Mutations of a minibinder against the B30.2/SPRY domain of human Ret finger protein-like 4A

The binder covers a patch of the B30.2/SPRY domain of human Ret finger protein-like 4A where small nonpolar side chains on a strand lie beside a loop bearing proline, methionine and tryptophan. Basic side chains and the exposed backbone of another loop border this surface. The structures and effects described here are plausible predictions of a computational model, and none has been verified by experiment.

Target sequence: EPKLKSVLTMNPRMRKFQVDMTFDVDTANNYLIISEDLRSFRSGDLSQNRKEQAERFDTALCVLGTPRFTSGRHYWEVDVGTSQVWDVGVCKESVNRQGKIVLSSEHGFLTVGCREGKVFAASTVPMTPLWVSPQLHRVGIFLDVGMRSIAFYNVSDGCHIYTFIEIPVCEPWRPFFAHKRGSQDDQSILSICSVINPS

Starting binder sequence: SEQEKEEKKDKKKYRKLFKKKFKKKFKKLSKKNYKKFLKRSMIQVDKILDEVRKFRRAGEKVSRKYIEERFEVLLVLAGDEIDDEVDDDDDD

Predicted complex (target, then binder):
């Protein structure tokens, strides 16, 4: 069936599984400036002089979320605003963090990304182009470890973007956030959205 | 059938068009890398052309401009994959 005629909308019950998370500063590339509440970041011109450690992405402008997911269902939303270049999703705990990284499912990254503000793709090999609205500003991410799937949604209109199926479950999945340098996009902010009804 | 012959001719035309665009954009790649990334892109080209074929059989009009715009997206993604995977000293 053609995608254009089959509209999969967000199940509002996914928000029951919304995770209250922050960025894991120990993993953050030193050129990422992370907010005091640990829920937003942007790229800066100056190194943040963080301690070198194995967990840190030393070259790629990446950071992980604090959770390590091994089971269950988890939902989070990422505000990408007007950012021209980004990738969001999950990665395996064991991914390479040193030097240049290859953002692909073969290398443990399950992501949806944007280039030039208007070209969208899933991290398959080869990359799968995604035909989404250029006004995509908030991405909803639903990980179901039991069903071995991770699904991506445009929160604004509720439309489904992409789903990875039959994902590996042999190690924890980490929320993953990347800010790649595109032309003129040094000031963009990526944010983890607050849980709407915290208890 | 005559419809199948016309579709085959059209597919060959657009595959050639994409290869020409790819060559123009990525002419500095090594022979090995050129073959690798072109092959990946052609998988996606063939998917687009199959979708176009299906839309046209369902009575939808699909313009050349639409197809070319889809091709430009594939060229951007190929560039991104190349930037990720090809080392700076991989020019031998």

The 92-residue binder lays Val73, Val76 and Leu77 of helix 3 against target Val119, while helix 2 meets the target loop around Pro126 and Pro129. The acidic end of helix 3 reaches target Lys100, Arg115 and Lys180. Each candidate carries mutations in the binder and is compared with the template, the best design so far.

Tyr66Trp is expected to enhance affinity greatly. Neither ring makes a persistent target contact from this helix 3 position, so the effect is presumably indirect. Elsewhere, binder Ile48 now meets target Trp131, and binder Asp84 gains contact with target Val102 and a hydrogen bond to the Leu103 backbone. This candidate becomes the template.

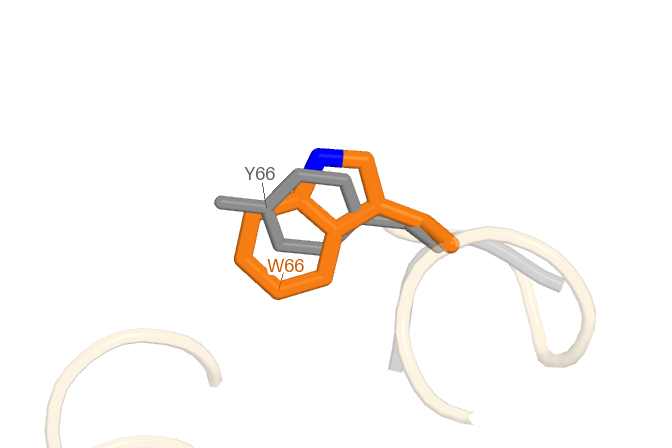
Tyr66Trp, with the old side chain gray and the new one orange; target residues, blue in close-ups, are too distant to appear here. Each close-up shows one of several predicted models, with close polar atoms joined by dashes; the text counts only contacts that most of the models share.

Leu77Lys is predicted to bind far more weakly. The helix 3 leucine sits among target Val119, Ala121, Met127 and Pro129, whereas the lysine variant cannot be placed reliably. Burying a charge in this nonpolar patch is probably costly, and leucine stays.

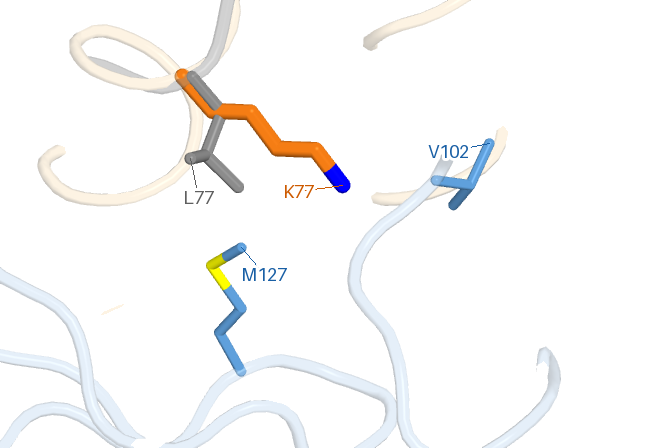
Leu77Lys near target Val102 and Met127, with the old binder superimposed on the new pose.

Leu74Phe, in helix 3, is computed to be unfavorable and is dropped. The ring retains leucine's contact with target Pro129 and reaches Trp131, while binder Asp80 and Asp84 gain salt bridges to target Arg181. Binder Ile48 loses its contact with Trp131, which may reflect crowding by the larger side chain.

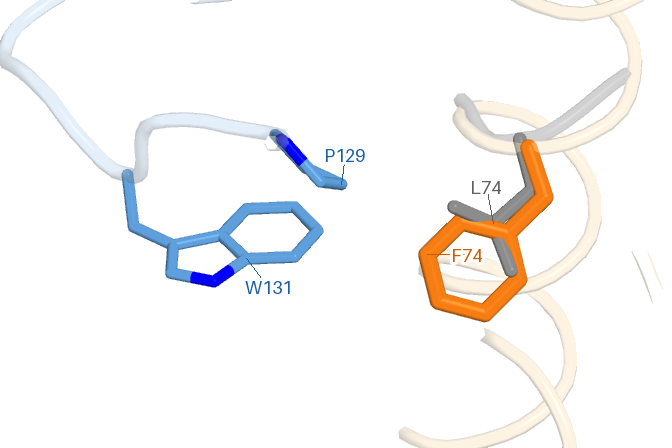
Leu74Phe with target Pro129 and Trp131.

Ile43Lys + Leu77Lys + Asp80Ser is expected to be a much weaker binder, and the template stands. Originally, binder Ile43 grazes target Pro126, Leu77 fills the nonpolar patch, and Asp80 pairs with target Arg115 and Lys180. The candidate has no dependable binding mode, an outcome that Leu77Lys alone also produces.

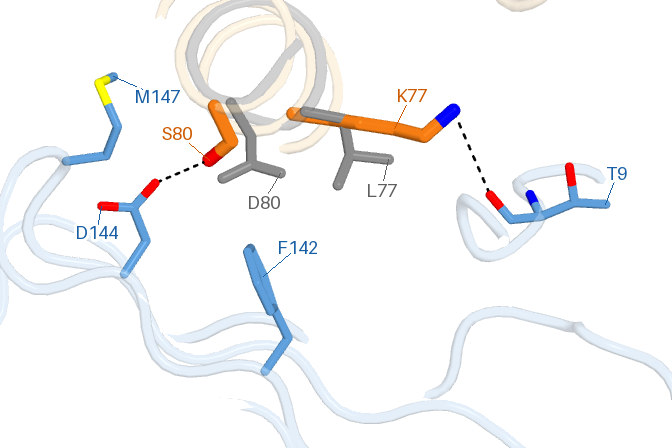
Asp80Ser and Leu77Lys near target Thr9, Phe142, Asp144 and Met147, with the old binder overlaid on the new pose.

Arg40Tyr + Ile48Phe + Val76Tyr is expected to reduce affinity sharply and is discarded. The original residues touch target Pro126, Trp131, and Glu116 with Val119, respectively. After mutation the binder's placement is uncertain. The aromatic rings may be too bulky, but their effects cannot be separated.

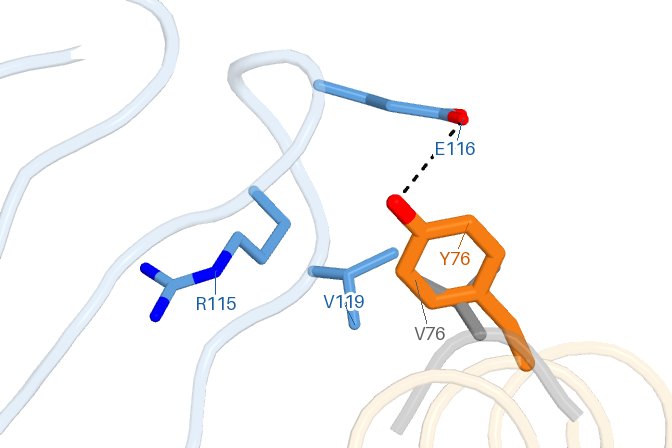
Val76Tyr with target Arg115, Glu116 and Val119.

With Arg70Phe, the design is predicted to bind more weakly. The helix 3 arginine lies against target Trp131, whereas phenylalanine meets target Val119, Phe120, Ala121 and Pro129 in a different binding mode. The ring may draw the binder into a poorer overall fit, and it is not kept.

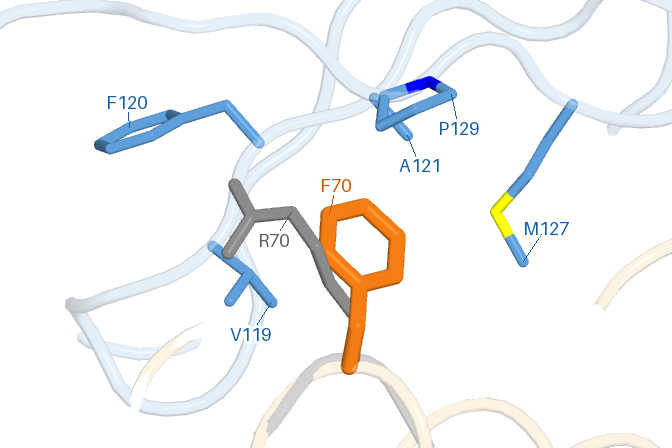
Arg70Phe with target Val119, Phe120, Ala121, Met127 and Pro129, the old binder superimposed on the new pose.

Asp80Ser is computed to be slightly favorable and enters the template. At this helix 3 position, serine still touches target Arg115 but trades the salt bridges to Arg115 and Lys180 for a hydrogen bond to Arg115. Binder Ile48 also leaves target Trp131. The contacts do not explain the gain, though exposed salt bridges often contribute little.

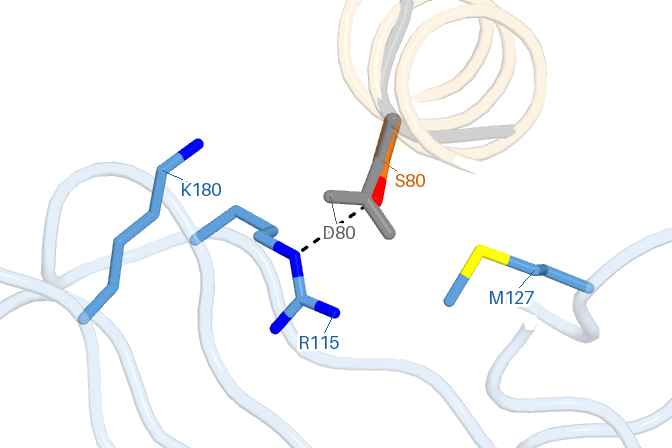
Asp80Ser with target Arg115, Met127 and Lys180.

Asp84Gln, near the end of helix 3, is expected to leave affinity essentially unchanged and is not adopted. Glutamine keeps the hydrogen bond to the target Leu103 backbone, which evidently needs no charge, but loses contact with Val102. Binder Ile48 regains target Trp131, and binder Asp87 pairs with target Lys100.

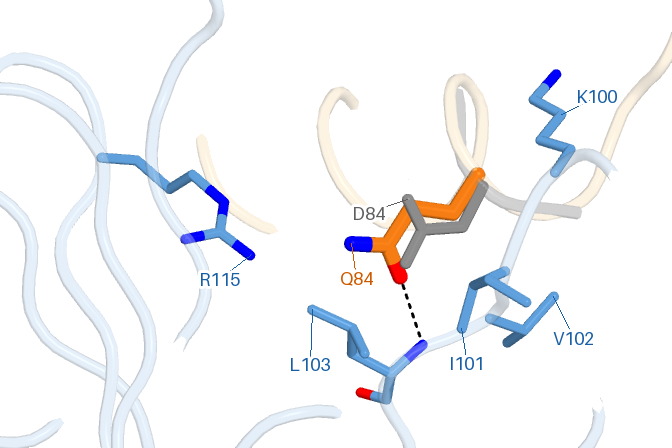
Asp84Gln with target Lys100 through Leu103 and Arg115.

Arg70His is predicted to bind much more weakly, so arginine remains. In place of the arginine's contact with target Trp131, the model finds no well-defined complex. The shorter histidine may cover the tryptophan poorly, at least in this sequence background.

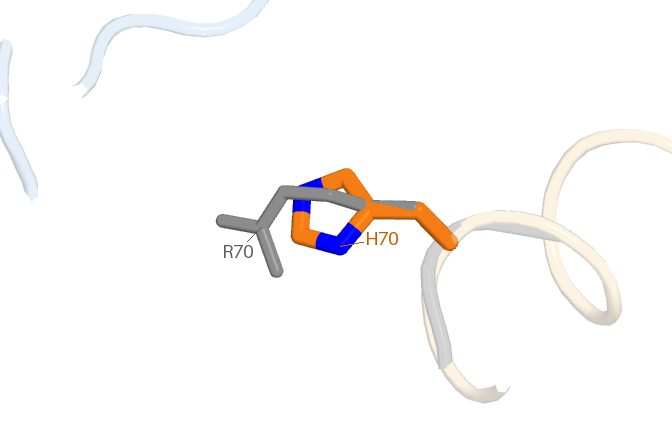
Arg70His, with the old binder overlaid on the new pose and no target residue near enough to draw.

Gln44Asn + Arg70His + Ser80Asp is expected to be a slightly weaker binder and is set aside. In helix 2, Asn44 preserves glutamine's hydrogen bond to the target Met127 backbone and its contact with Pro129. Binder Asp80 recovers its salt bridges, and His70 touches target Trp131 and Leu4. Helix 2 gains contacts with target Pro2, Leu4 and Trp131, while binder Leu77 loses Met127. The accompanying mutations appear to offset much of the histidine's cost.

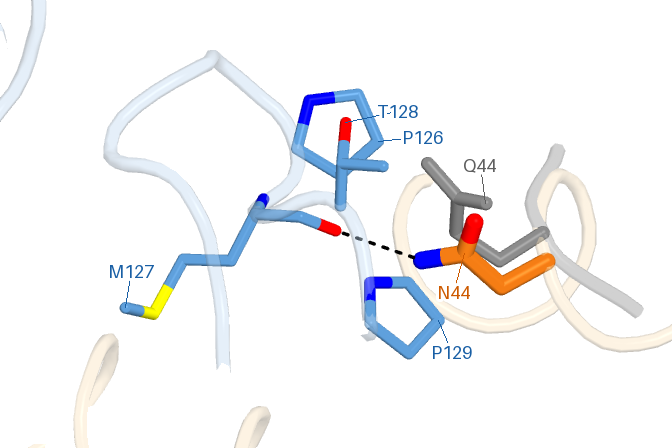
Gln44Asn with target Pro126 through Pro129.

Glu85Phe is expected to reduce affinity, and glutamate is retained. At the end of helix 3, glutamate rests against target Val102, which the ring only brushes. Binder Asp87 gains contact with target Lys100, but the phenylalanine probably remains exposed with little to bury against.

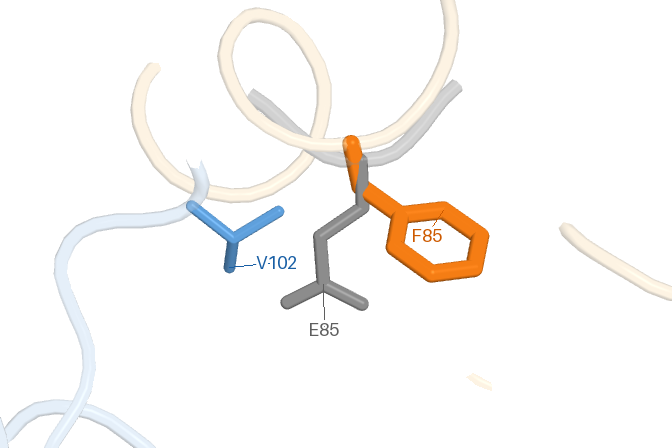
Glu85Phe with target Val102.

Arg40Trp is computed to be strongly unfavorable and is rejected. The helix 2 arginine touches target Pro126, and tryptophan adds Met127, Pro129 and a hydrogen bond to the Met127 backbone. However, the binder shifts: its Gln44 and Glu81 lose their hydrogen bonds to that backbone, and its Ile43 leaves Pro126. The large ring seems to gain contacts at its neighbors' expense.

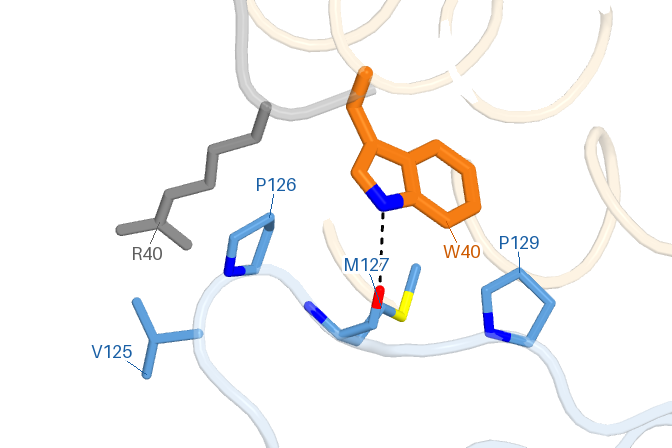
Arg40Trp with target Val125, Pro126, Met127 and Pro129.

Leu77Val is predicted to bind slightly more weakly, leaving the template unchanged. Valine keeps target Met127 but no longer reaches Val119, Ala121 or Pro129, and binder Gln44 loses its hydrogen bond. A smaller nonpolar residue appears far more tolerable here than lysine.

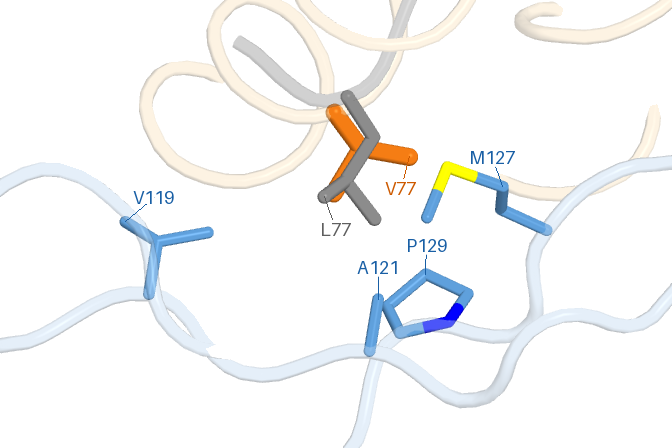
Leu77Val with target Val119, Ala121, Met127 and Pro129.

Arg40Met + Val73Leu + Asp84Gln is expected to reduce affinity greatly and is not kept. Met40 still meets target Pro126, Leu73 still meets target Val119 and Trp131, and Gln84 behaves as before, while binder Leu77 loses target Met127. These small changes hardly explain the drop. Because Asp84Gln alone is neutral, the other mutations are the likelier cause.

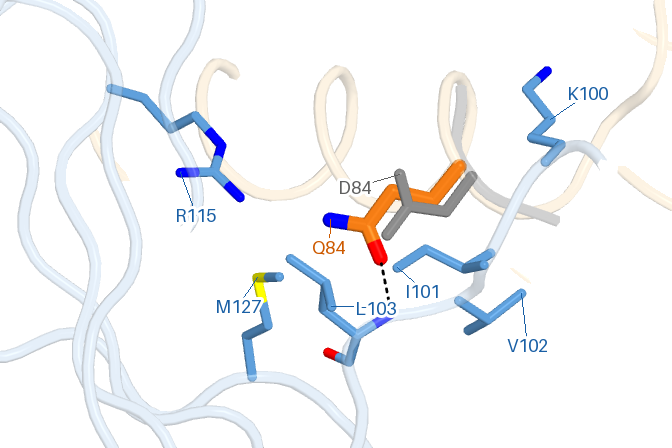
Asp84Gln with target Lys100 through Leu103, Arg115 and Met127.

Val73Met + Val76Leu + Val86Tyr is expected to be a far weaker binder, so the valines stay. Met73 and Leu76 keep the same target partners, but Tyr86, in the loop after helix 3, loses the backbone hydrogen bond to target Lys100. Binder Gln44 loses its hydrogen bond as well, and Leu77 parts from target Ala121. The longer side chains may prop helix 3 away, although none is tested alone.

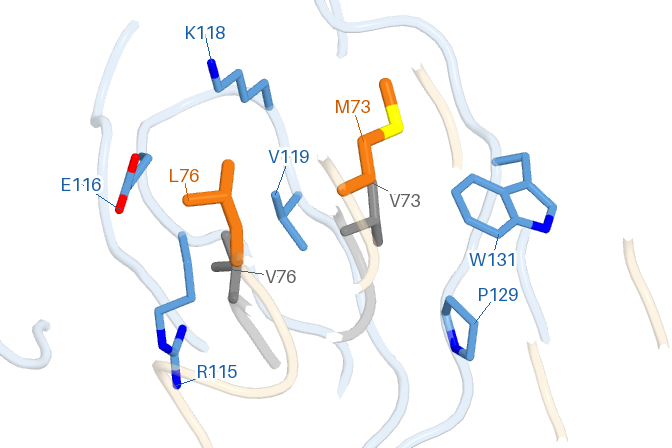
Val76Leu and Val73Met with target Arg115, Glu116, Lys118, Val119, Pro129 and Trp131.

Val73Glu + Asp84Glu + Val86Thr is computed to be unfavorable and is dropped. Glu73 still touches target Val119 but replaces nonpolar contact with Trp131 by a hydrogen bond. Glu84 and Thr86 preserve the hydrogen bonds to target Leu103 and Lys100, and Glu84 adds salt bridges to target Arg115 and Lys180. Partial burial of the charge at position 73 may outweigh these additions.

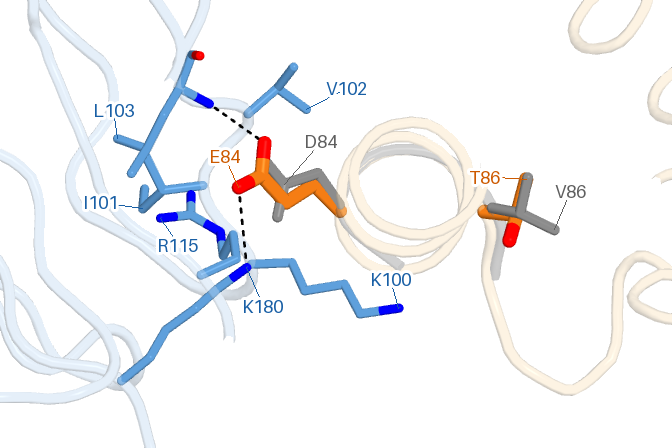
Asp84Glu and Val86Thr with target Lys100 through Leu103, Arg115 and Lys180.

Gln44Asn + Ser80Asp + Asp84Gln is predicted to bind more tightly and becomes the template. Asn44 and Gln84 retain the hydrogen bonds to the target backbone at Met127 and Leu103, although Gln84 gives up Val102. Asp80 replaces serine's hydrogen bond to target Arg115 with a salt bridge, and binder Ile48 returns to target Trp131. Asp84Gln is neutral alone, and the gain cannot be assigned to any single mutation.

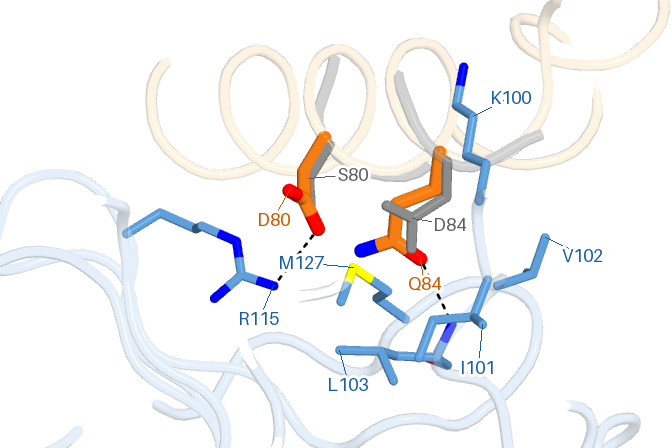
Asp84Gln and Ser80Asp with target Lys100 through Leu103, Arg115 and Met127.

Glu51Asp is computed to be neutral and is not carried forward. Neither acid engages the target consistently from this helix 2 position. Binder Asp80 and Gln84 gain contacts with target Arg181 without apparent benefit.

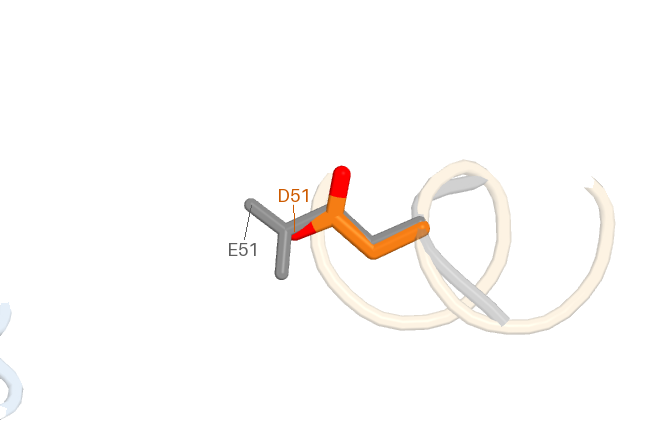
Glu51Asp, with no target residue near enough to draw.

Glu81Ile is predicted to bind about as tightly as the template, which is retained. The helix 3 glutamate lies against target Met127 and hydrogen-bonds to its backbone, whereas isoleucine only skims Met127 and Val102. Binder Gln84 gains contact with Val102, while binder Arg40, Ile48 and Leu77 lose some target contact. The glutamate's hydrogen bond thus seems dispensable.

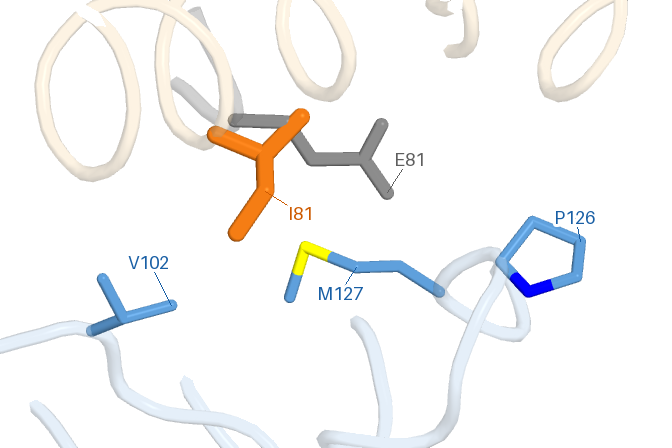
Glu81Ile with target Val102, Pro126 and Met127.

The best design is the starting binder with Gln44Asn + Tyr66Trp + Asp84Gln, position 80 having returned to aspartate. It is expected to be a much stronger binder than the start, and its interface is modelled with confidence.

Final binder sequence: SEQEKEEKKDKKKYRKLFKKKFKKKFKKLSKKNYKKFLKRSMINVDKILDEVRKFRRAGEKVSRKWIEERFEVLLVLAGDEIDQEVDDDDDD

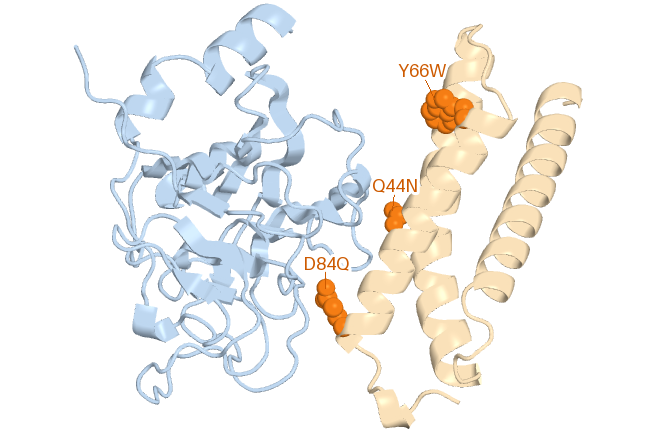
The final complex, with the target pale blue, the binder pale orange and side chains that differ from the start as orange spheres.

The predictions favor a helix that presents compact aliphatic side chains to target Val119, Ala121, Pro129 and Trp131. Binder Leu77 is central, with Leu74 beside it and valines at positions 73 and 76, although the valines are tested only in combinations. Around this core, the model prefers binder Arg40 against target Pro126 and binder Arg70 against target Trp131, while Trp66 helps without lasting target contact. At the rim, it favors binder Asn44, Asp80 and Gln84 together, with the amides hydrogen-bonded to target backbone and the acid paired with target Arg115. Binder positions 51 and 81 tolerate the replacements tried.

The predictions argue against lysine at binder position 77, aromatic replacements at 40, 70, 74 and 85, and, less certainly, charge at 73 or added bulk at 73 and 76. New contacts alone do not ensure higher predicted affinity, particularly when they displace existing ones.